The binder covered a helical face of its target, a hemerythrin-like domain-containing protein from Asticcacaulis, where acidic side chains and histidines lay among nonpolar residues. All structures and binding outcomes here were computed, not measured.

Target sequence: MDIYGYIKKDHRRFEDLMEQVEKARTTAKRLDVFRTLKAELIIHAKAEEQSLYAAMDKATRSKAVEKKLDHTTEEHDEIEGFLKQISAASPSSDQWMIHFGELKHACAHHFEEEEGTLFEKAKGYFDAAQARQLAKDMDALKREMMADA

Starting binder sequence: QSRRYRSRRLQRSFLTYFRRQIALLRRALRRRRSRHHHHHHHHGSFSIEELKQAVRSLMRQIRRSQERAGNEEREEYDRYYEELKELYRAAQ

Folding the sequences together gives this model.
Amino acid sequence: MDIYGYIKKDHRRFEDLMEQVEKARTTAKRLDVFRTLKAELIIHAKAEEQSLYAAMDKATRSKAVEKKLDHTTEEHDEIEGFLKQISAASPSSDQWMIHFGELKHACAHHFEEEEGTLFEKAKGYFDAAQARQLAKDMDALKREMMADA
Amino acid sequence: QSRRYRSRRLQRSFLTYFRRQIALLRRALRRRRSRHHHHHHHHGSFSIEELKQAVRSLMRQIRRSQERAGNEEREEYDRYYEELKELYRAAQ
């Protein structure tokens, strides 16, 4: 599996987890699923920055690609911010519902841009073997981060 | 399947999201106004400043989403943006 398939697989899992949060019948289940979603989103974002984004940053001389990497990193910060606001809000409160909606939208926007234009630009720098190695690198980073938790 | 087709589906999803968020913010403002004449017994209630910040954040999100929208979606985004301007005013 290459880095593009690896990241897409994570994105589909996050979409599934977000749906489970919305459909949870009890507060306890909702918080449990959200806790999993939050942990995995944070680990995914950090591992992605240290693998794909770092490799693109080293490979590029394009100001447009540099700006895109800054933008996608800023979107990770935005997602983390919404995760913190949700964590701080009482479950089922207006704040909780509003901020969870914001998280879903921010994720949907970020996943679409990443899977589209960012991956298109990345394929200009990395052949198939390099893309497979990046997937192994990201997986190792995520395993390391999960072990530290 | 073209990238534009996939973007159109996503833009419809975004429009649904914005409509839902506007409704939630209106409800939050109404509930705050109804409470204003009683003691603050709401746990973690939106402050008026937090509400204003959430409205402005949603306005920024609309402008961002609008950049990749077709003409029809842009008109809907413009209507939602105007609704949020009214809501911001009502929160003052």
């Amino acid at each position: 599996m290459d880095i593009y398939g690896y990241i897409k697989k994570d994105h589909r899992r996050f979409e599934d987890l977000m749906e489970q949060v919305e459909k949870a019948r009890t507060t306890a289940k909702r918080l449990d699923v959200f806790r999993t979603l939050k942990a995995e989103l944070i680990i995914h974002a950090k591992a992605e920055e240290q693998s794909l984004y770092a490799a693109m940053d080293k490979a590029t001389r394009s100001k447009a690609v540099e700006k895109k990497l800054d933008h996608t990193t800023e979107e990770h910060d935005e997602i983390e911010g919404f995760l913190k606001q949700i964590s701080a809000a009482s479950p089922s409160s207006d704040q909780w519902m509003i901020h969870f909606g914001e998280l879903k939208h921010a994720c949907a926007h970020h996943f679409e841009e990443e899977e589209g234009t960012l991956f298109e630009k990345a394929k200009g720098y990395f052949d198939a073997a390099q893309a497979r190695q990046l997937a192994k690198d990201m997986d190792a980073l995520k395993r390391e981060m999960m072990a530290d938790a | 399947q073209s990238r534009r087709y996939r973007s159109r589906r996503l833009q419809r999803s975004f429009l649904t999201y914005f409509r839902r968020q506007i409704a939630l913010l209106r409800r939050a403002l109404r509930r705050r106004r109804s409470r204003h004449h009683h003691h603050h017994h709401h746990h973690g209630s939106f402050s008026i400043e937090e509400l204003k910040q959430a409205v402005r954040s949603l306005m920024r999100q609309i402008r961002r989403s609008q950049e990749r929208a077709g003409n029809e979606e842009r008109e809907e985004y413009d209507r939602y943006y105007e609704e949020l301007k009214e809501l911001y005013r009502a929160a003052q």

The binder met this face with two helices and the loop between them. Each design added mutations to the working design, the best binder so far. Mutated residues are always the binder's, and their contact partners the target's.

The first design was Gln21→Ser/Arg64→Leu. Gln21, on the first helix, had hydrogen-bonded to the Ile98 backbone and rested against Gly101; Arg64, on the second, had paired with Glu78 and touched His109. Predicted affinity diminished sharply versus the working design. Ser21 only grazed Ile98, Leu64 lay against His105 and His109, and the binder shifted. Losing either polar link could have been responsible.

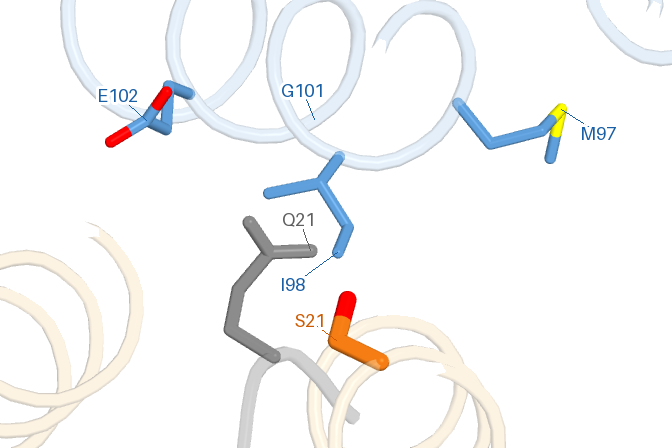
Gln21→Ser near target Met97, Ile98, Gly101 and Glu102, with the old side chain gray, the new one orange and target residues blue. Only one of the repeated predictions is pictured each time, with dashes for its possible hydrogen bonds; the text goes by what most predictions agree on, which may be fewer bonds.

In Phe46→Tyr/Arg68→Lys, the loop's Phe46 had nestled against Asp94, Gln95 and Ile98, while Arg68, on the second helix, had formed a salt bridge with Glu112. With these applied, predicted binding was maintained, and the working design stayed unchanged. Tyr46 kept the same partners, whereas Lys68 merely brushed Glu113, suggesting that the salt bridge was dispensable.

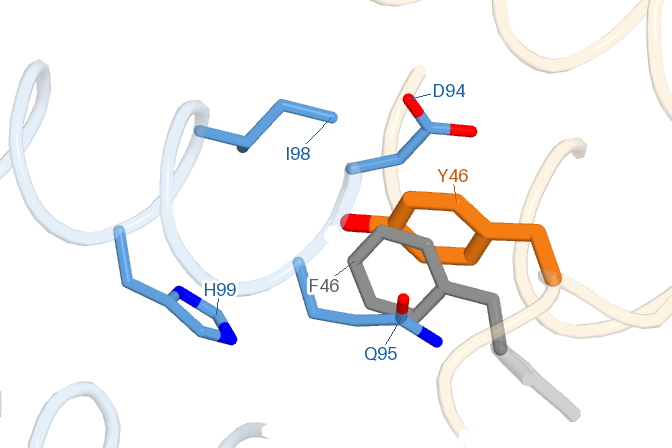
Phe46→Tyr beside target Asp94, Gln95, Ile98 and His99.

Phe14→Trp/Glu50→Leu replaced a first-helix ring lying across His105, Ala108 and His109, and a second-helix acid that scarcely reached Gln95. The modelled binder underperformed the working design by far. Trp14 lost His109, and Leu50 remained peripheral. The larger ring may have fitted poorly, though its effect was not isolated.

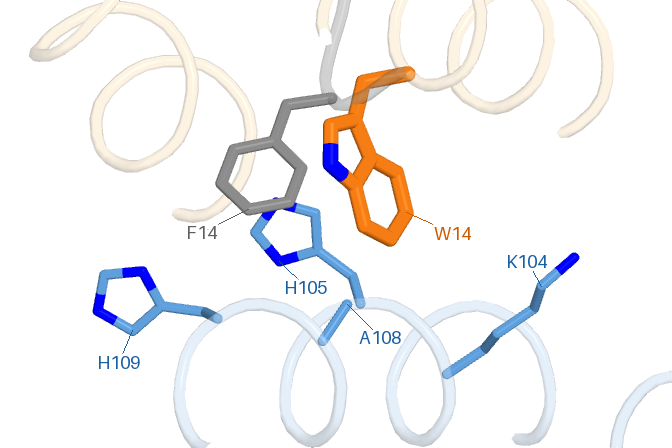
Phe14→Trp beside target Lys104, His105, Ala108 and His109.

Arg20→Ser/Phe46→Leu changed a first-helix arginine that skimmed Met97 and Gly101, along with the loop ring on Asp94, Gln95 and Ile98. Predicted binding moved in neither direction, and the pair was set aside. The binder shifted and Ser20 had no lasting partner, but Leu46 preserved the loop's packing, so an aromatic ring seemed unnecessary there.

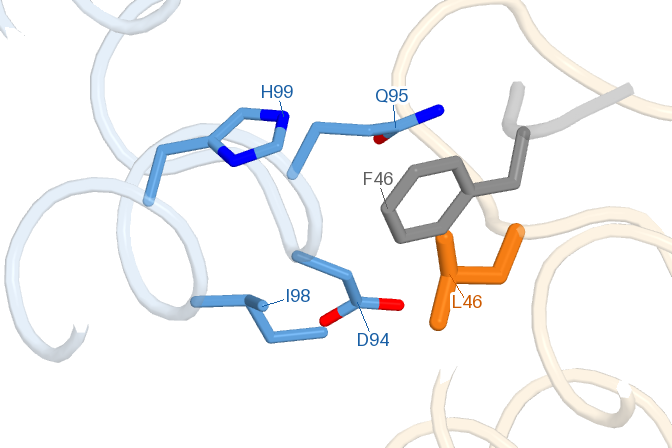
Phe46→Leu beside target Asp94, Gln95, Ile98 and His99.

Ala54→Leu/Ser57→Arg altered the second helix, where Ala54 had made no stable contact and Ser57 had hardly reached Glu102. Predicted affinity improved, and this became the working design. Leu54 packed against Ile98, and Arg57 formed a salt bridge with Glu102. The longer side chains probably bridged a gap with suitable chemistry, nonpolar against nonpolar and positive against negative, though their shares were unknown.

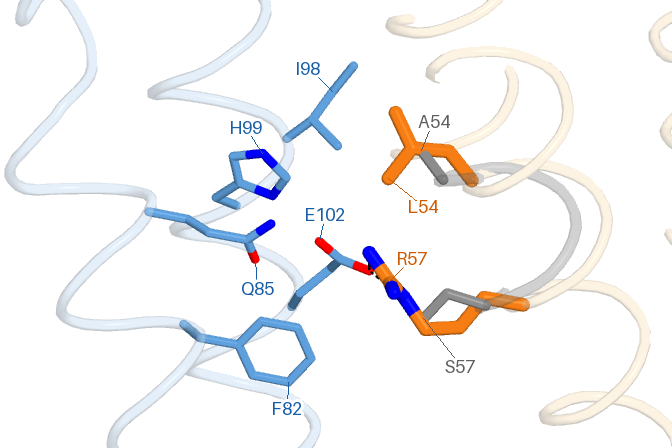
Ala54→Leu/Ser57→Arg near target Phe82, Gln85, Ile98, His99 and Glu102.

Tyr17→His/Gln21→Arg changed the first helix, where Tyr17 had covered Gly101 and His105, and Gln21 had bonded to the Ile98 backbone. With both applied, expected binding was greatly reduced. His17 hydrogen-bonded to the Gly101 backbone, and Arg21 lay along Gly101 and Glu102. The new contacts perhaps could not replace the glutamine's bond and the tyrosine's packing on His105.

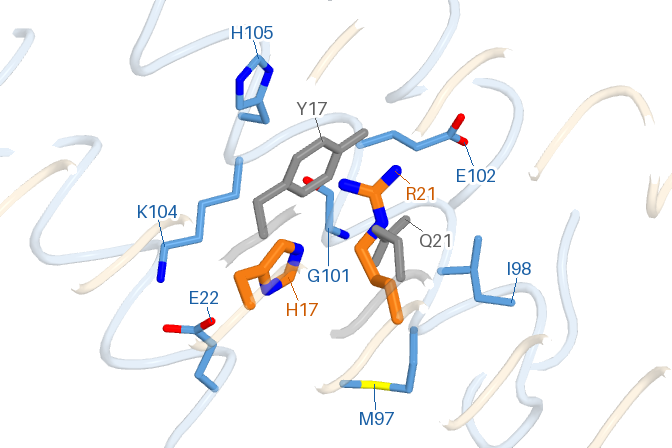
Tyr17→His/Gln21→Arg near target Ile98, Gly101, Glu102 and His105.

Leu25→Thr/Arg57→Ile replaced a first-helix contact with Ile98 and the salt bridge to Glu102. The binder was predicted to underperform the working design. Thr25 lost touch with the target, and Ile57 only skirted Phe82 and Glu102. Thr25 was probably too short, and Ile57 lacked a charge to match the acid.

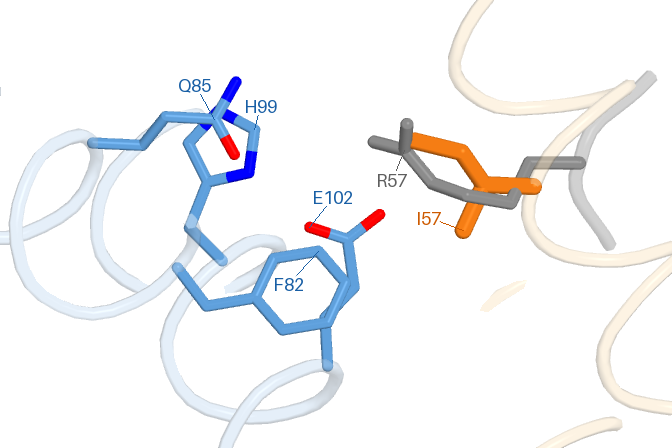
Arg57→Ile near target Phe82, Gln85, His99 and Glu102.

In Tyr17→Ile/Gln61→Glu, the tyrosine had rested on Gly101 and His105, while Gln61, on the second helix, had lightly touched His105. Predicted binding went down. Ile17 packed against Lys104 and His105, and Glu61 against His105. These contacts did not explain the decline, although an added acid near the target's Glu102 may have been unfavorable.

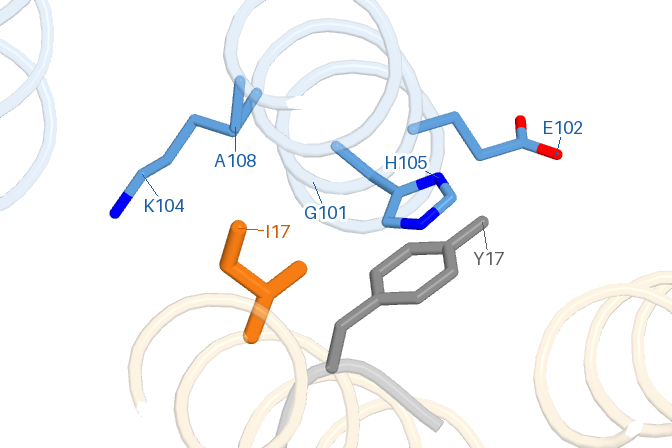
Tyr17→Ile near target Gly101, Lys104, His105 and Ala108.

Gln21→Tyr/Phe46→Asn changed the hydrogen-bond partner of Ile98 and the loop residue covering Asp94, Gln95 and Ile98. Computed affinity diminished steeply. No reliable binding arrangement emerged, so new contacts could not be read. A bulky ring at 21, a small polar group at 46, or both may have disrupted the fit around the target's Ile98.

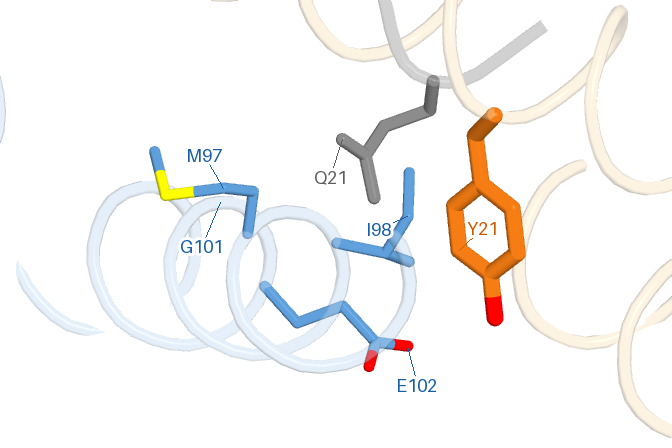
Gln21→Tyr near target Met97, Ile98, Gly101 and Glu102.

In Phe14→Tyr/Arg89→Lys, Phe14 had lain against His105 and His109, while Arg89, on the third helix, had no regular partner. With these applied, predicted binding held level, and neither was kept. Tyr14 retained both histidines and hydrogen-bonded to His109, apparently to little benefit. Lys89 stayed off the interface.

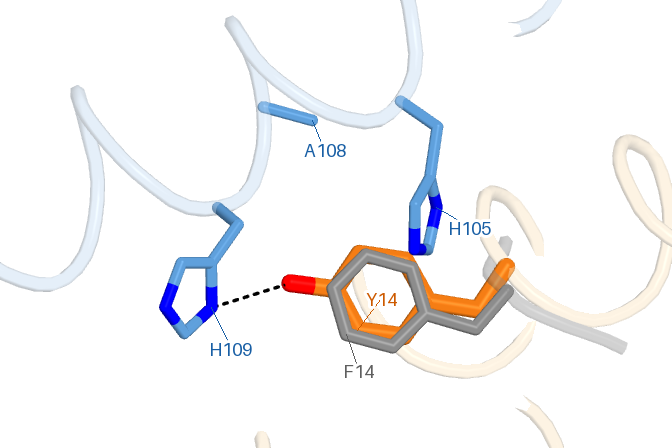
Phe14→Tyr beside target His105, Ala108 and His109.

Phe14→Tyr/Leu51→Ile changed the same histidine-facing ring and a second-helix residue outside the interface. The modelled binder performed like the working design, which stayed in place. Tyr14 touched only His105, and Ile51 had no consistent partner. The hydroxyl seemed tolerated, but its bond to His109 was not dependable.

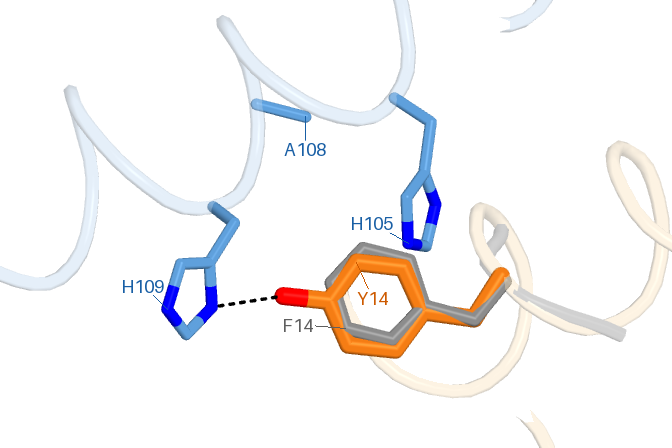
Phe14→Tyr, from the design with Leu51→Ile, near target His105, Ala108 and His109.

Phe14→Tyr/Tyr17→Thr changed two rings, the first on His105 and His109, the second on Gly101 and His105. Predicted binding went up, making this the working design. The binder shifted: Tyr14 packed against Lys104 and Ala108, while Thr17 touched His105 and hydrogen-bonded to Glu22 and Lys104. The binder's Arg6 and Arg9 gained salt bridges to the target's Glu15 and Glu19. Since Tyr14 had made little difference before, the small, hydroxyl-bearing Thr17 plausibly allowed the new seating, though it was never tested without Tyr14.

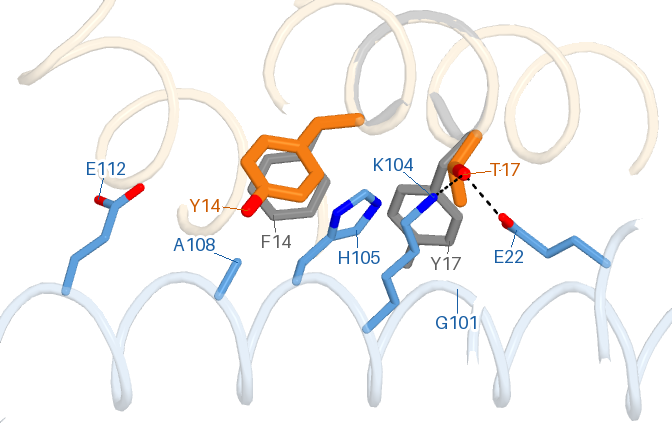
Phe14→Tyr/Tyr17→Thr near target Glu22, Lys104, His105 and Ala108, with the old binder laid onto the new pose.

In Leu10→Phe/Leu58→Asn, Leu10, on the first helix, had leaned on Glu15, and Leu58, on the second, had grazed Glu102. Predicted affinity diminished. Both replacements kept those contacts, but the binder's Gln21 lost a hydrogen bond to His105 and its Leu54 lost contact with Glu102. The cost may therefore have been indirect.

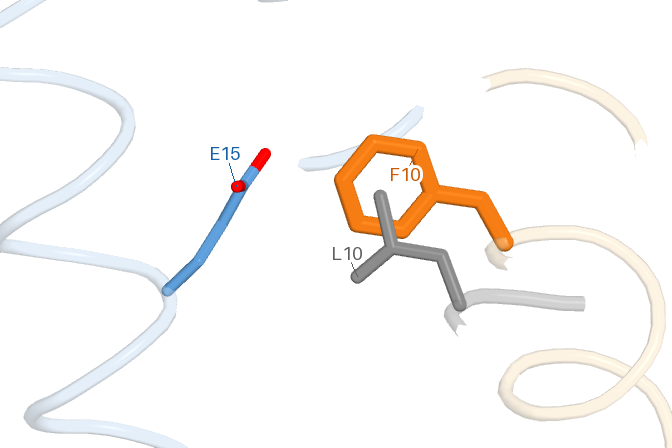
Leu10→Phe beside target Glu15.

Ser13→Tyr/Gln61→Met replaced two hydrogen-bonding residues: Ser13, on the first helix, had bonded to Lys104, and Gln61 to the Glu102 backbone while also touching His105. With both applied, expected binding was reduced. Tyr13 packed against Lys104, and Met61 against Phe82, Glu102 and His105. Packing apparently did not compensate for the lost bonds, which also included binder Arg9's salt bridge to target Glu19.

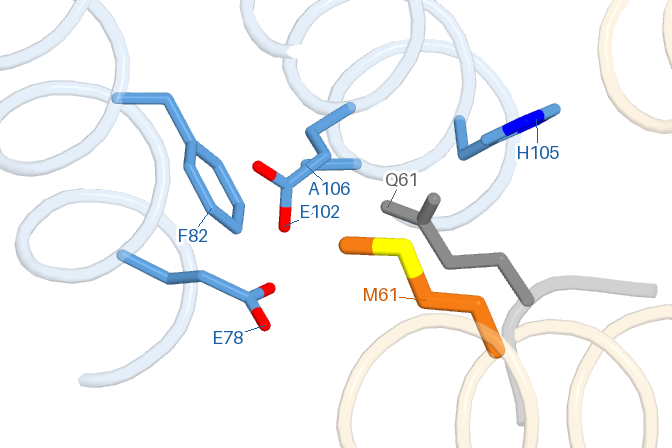
Gln61→Met near target Glu78, Phe82, Glu102 and His105.

In Gln21→Met/Ile48→Arg, Gln21 had rested on Gly101 and bonded to both the Ile98 backbone and His105; Ile48, on the second helix, had no settled contact. The modelled binder underperformed the working design. Met21 packed against Ile98, Gly101 and Glu102, Arg48 found no partner, and the salt bridges to the target's Glu15 and Glu19 disappeared. Methionine probably filled the space without replacing the amide's hydrogen bonds.

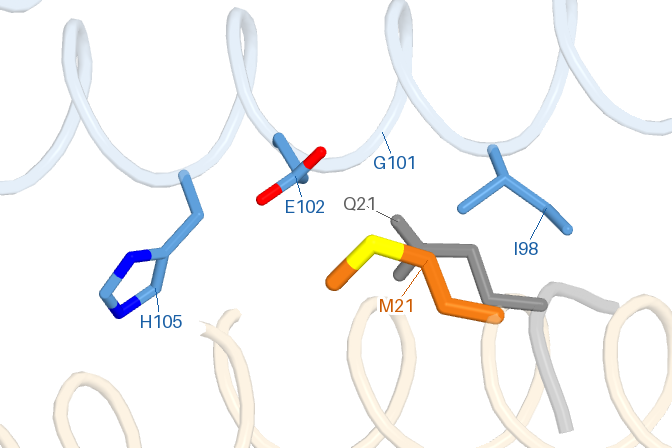
Gln21→Met near target Ile98, Gly101, Glu102 and His105.

Arg6→Asn/Phe18→Leu changed the first helix, where Arg6 had paired with Glu15, despite lying against the like-charged Arg12, and Phe18 had packed on His105. Predicted binding dropped steeply. Neither replacement held a contact, and the binder's Thr17 also lost His105. Removing the charge, the ring or both likely loosened this helix's hold.

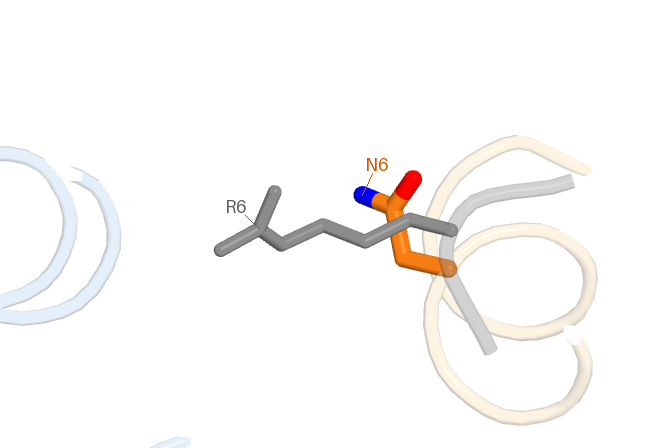
Arg6→Asn with the old binder laid onto the new pose and no target residue close enough to be drawn.

In Arg20→Ser/Gln21→His, Arg20 had by now formed a salt bridge with Glu22, while Gln21 linked the Ile98 backbone and His105. Computed affinity diminished greatly. Ser20 had no partner, and His21 packed against Ile98 and Gly101 but bonded to the Met97 backbone instead. Serine had been tolerated at 20 before that salt bridge existed, so either mutation could have mattered here.

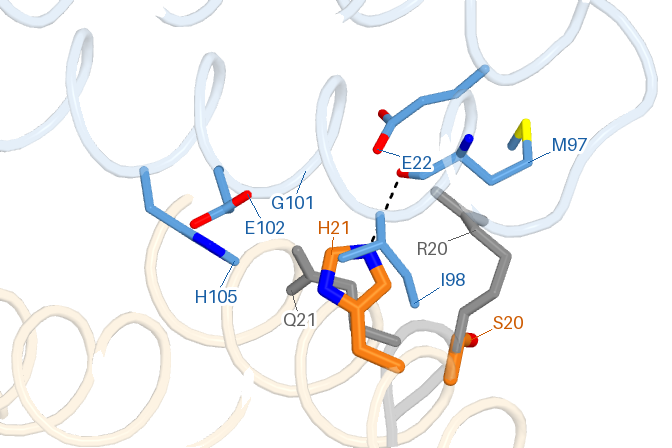
Arg20→Ser/Gln21→His near target Glu22, Met97, Ile98, Gly101 and His105.

The best design overall carried Phe14→Tyr/Tyr17→Thr/Ala54→Leu/Ser57→Arg. Its interface was modelled with confidence, and it was predicted to bind far better than the starting binder.

Final binder sequence: QSRRYRSRRLQRSYLTTFRRQIALLRRALRRRRSRHHHHHHHHGSFSIEELKQLVRRLMRQIRRSQERAGNEEREEYDRYYEELKELYRAAQ

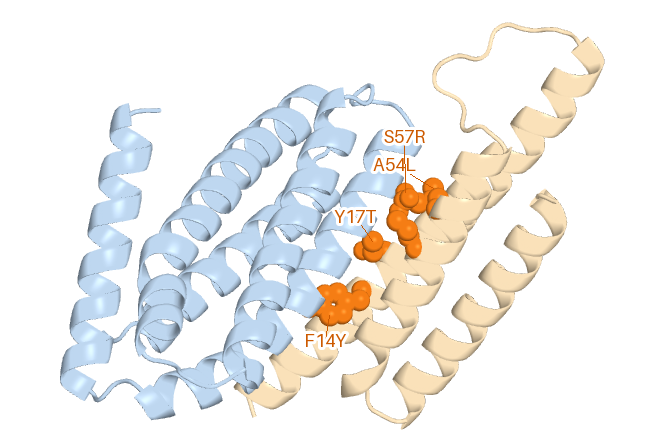
The whole final complex, with the target pale blue, the binder pale orange and side chains that differ from the start as orange spheres.

Because mutations came in pairs, single-position preferences remained inferences. The predictions favored nonpolar cover for the target's Ile98, supplied by binder Leu24, Leu25, Leu54 and position 46, where phenylalanine, tyrosine or leucine served. Along the target's Gly101, Lys104 and His105, they favored binder Phe18 and well-placed polar groups: Ser13, Thr17 alongside Tyr14, Gln61 and especially Gln21, whose every replacement came in a design predicted to bind less well.

The target's acids were best met by arginines, with binder positions 6, 9, 20 and 57 facing Glu15, Glu19, Glu22 and Glu102. Binder Arg27 and Arg31 also paired with Asp94 but were never varied. The predictions argued against tryptophan at 14, shortening the side chains at 18 and 25, removing the charge at 6 or 57, and trading the hydrogen bonds at 13, 21 and 61 for packing alone.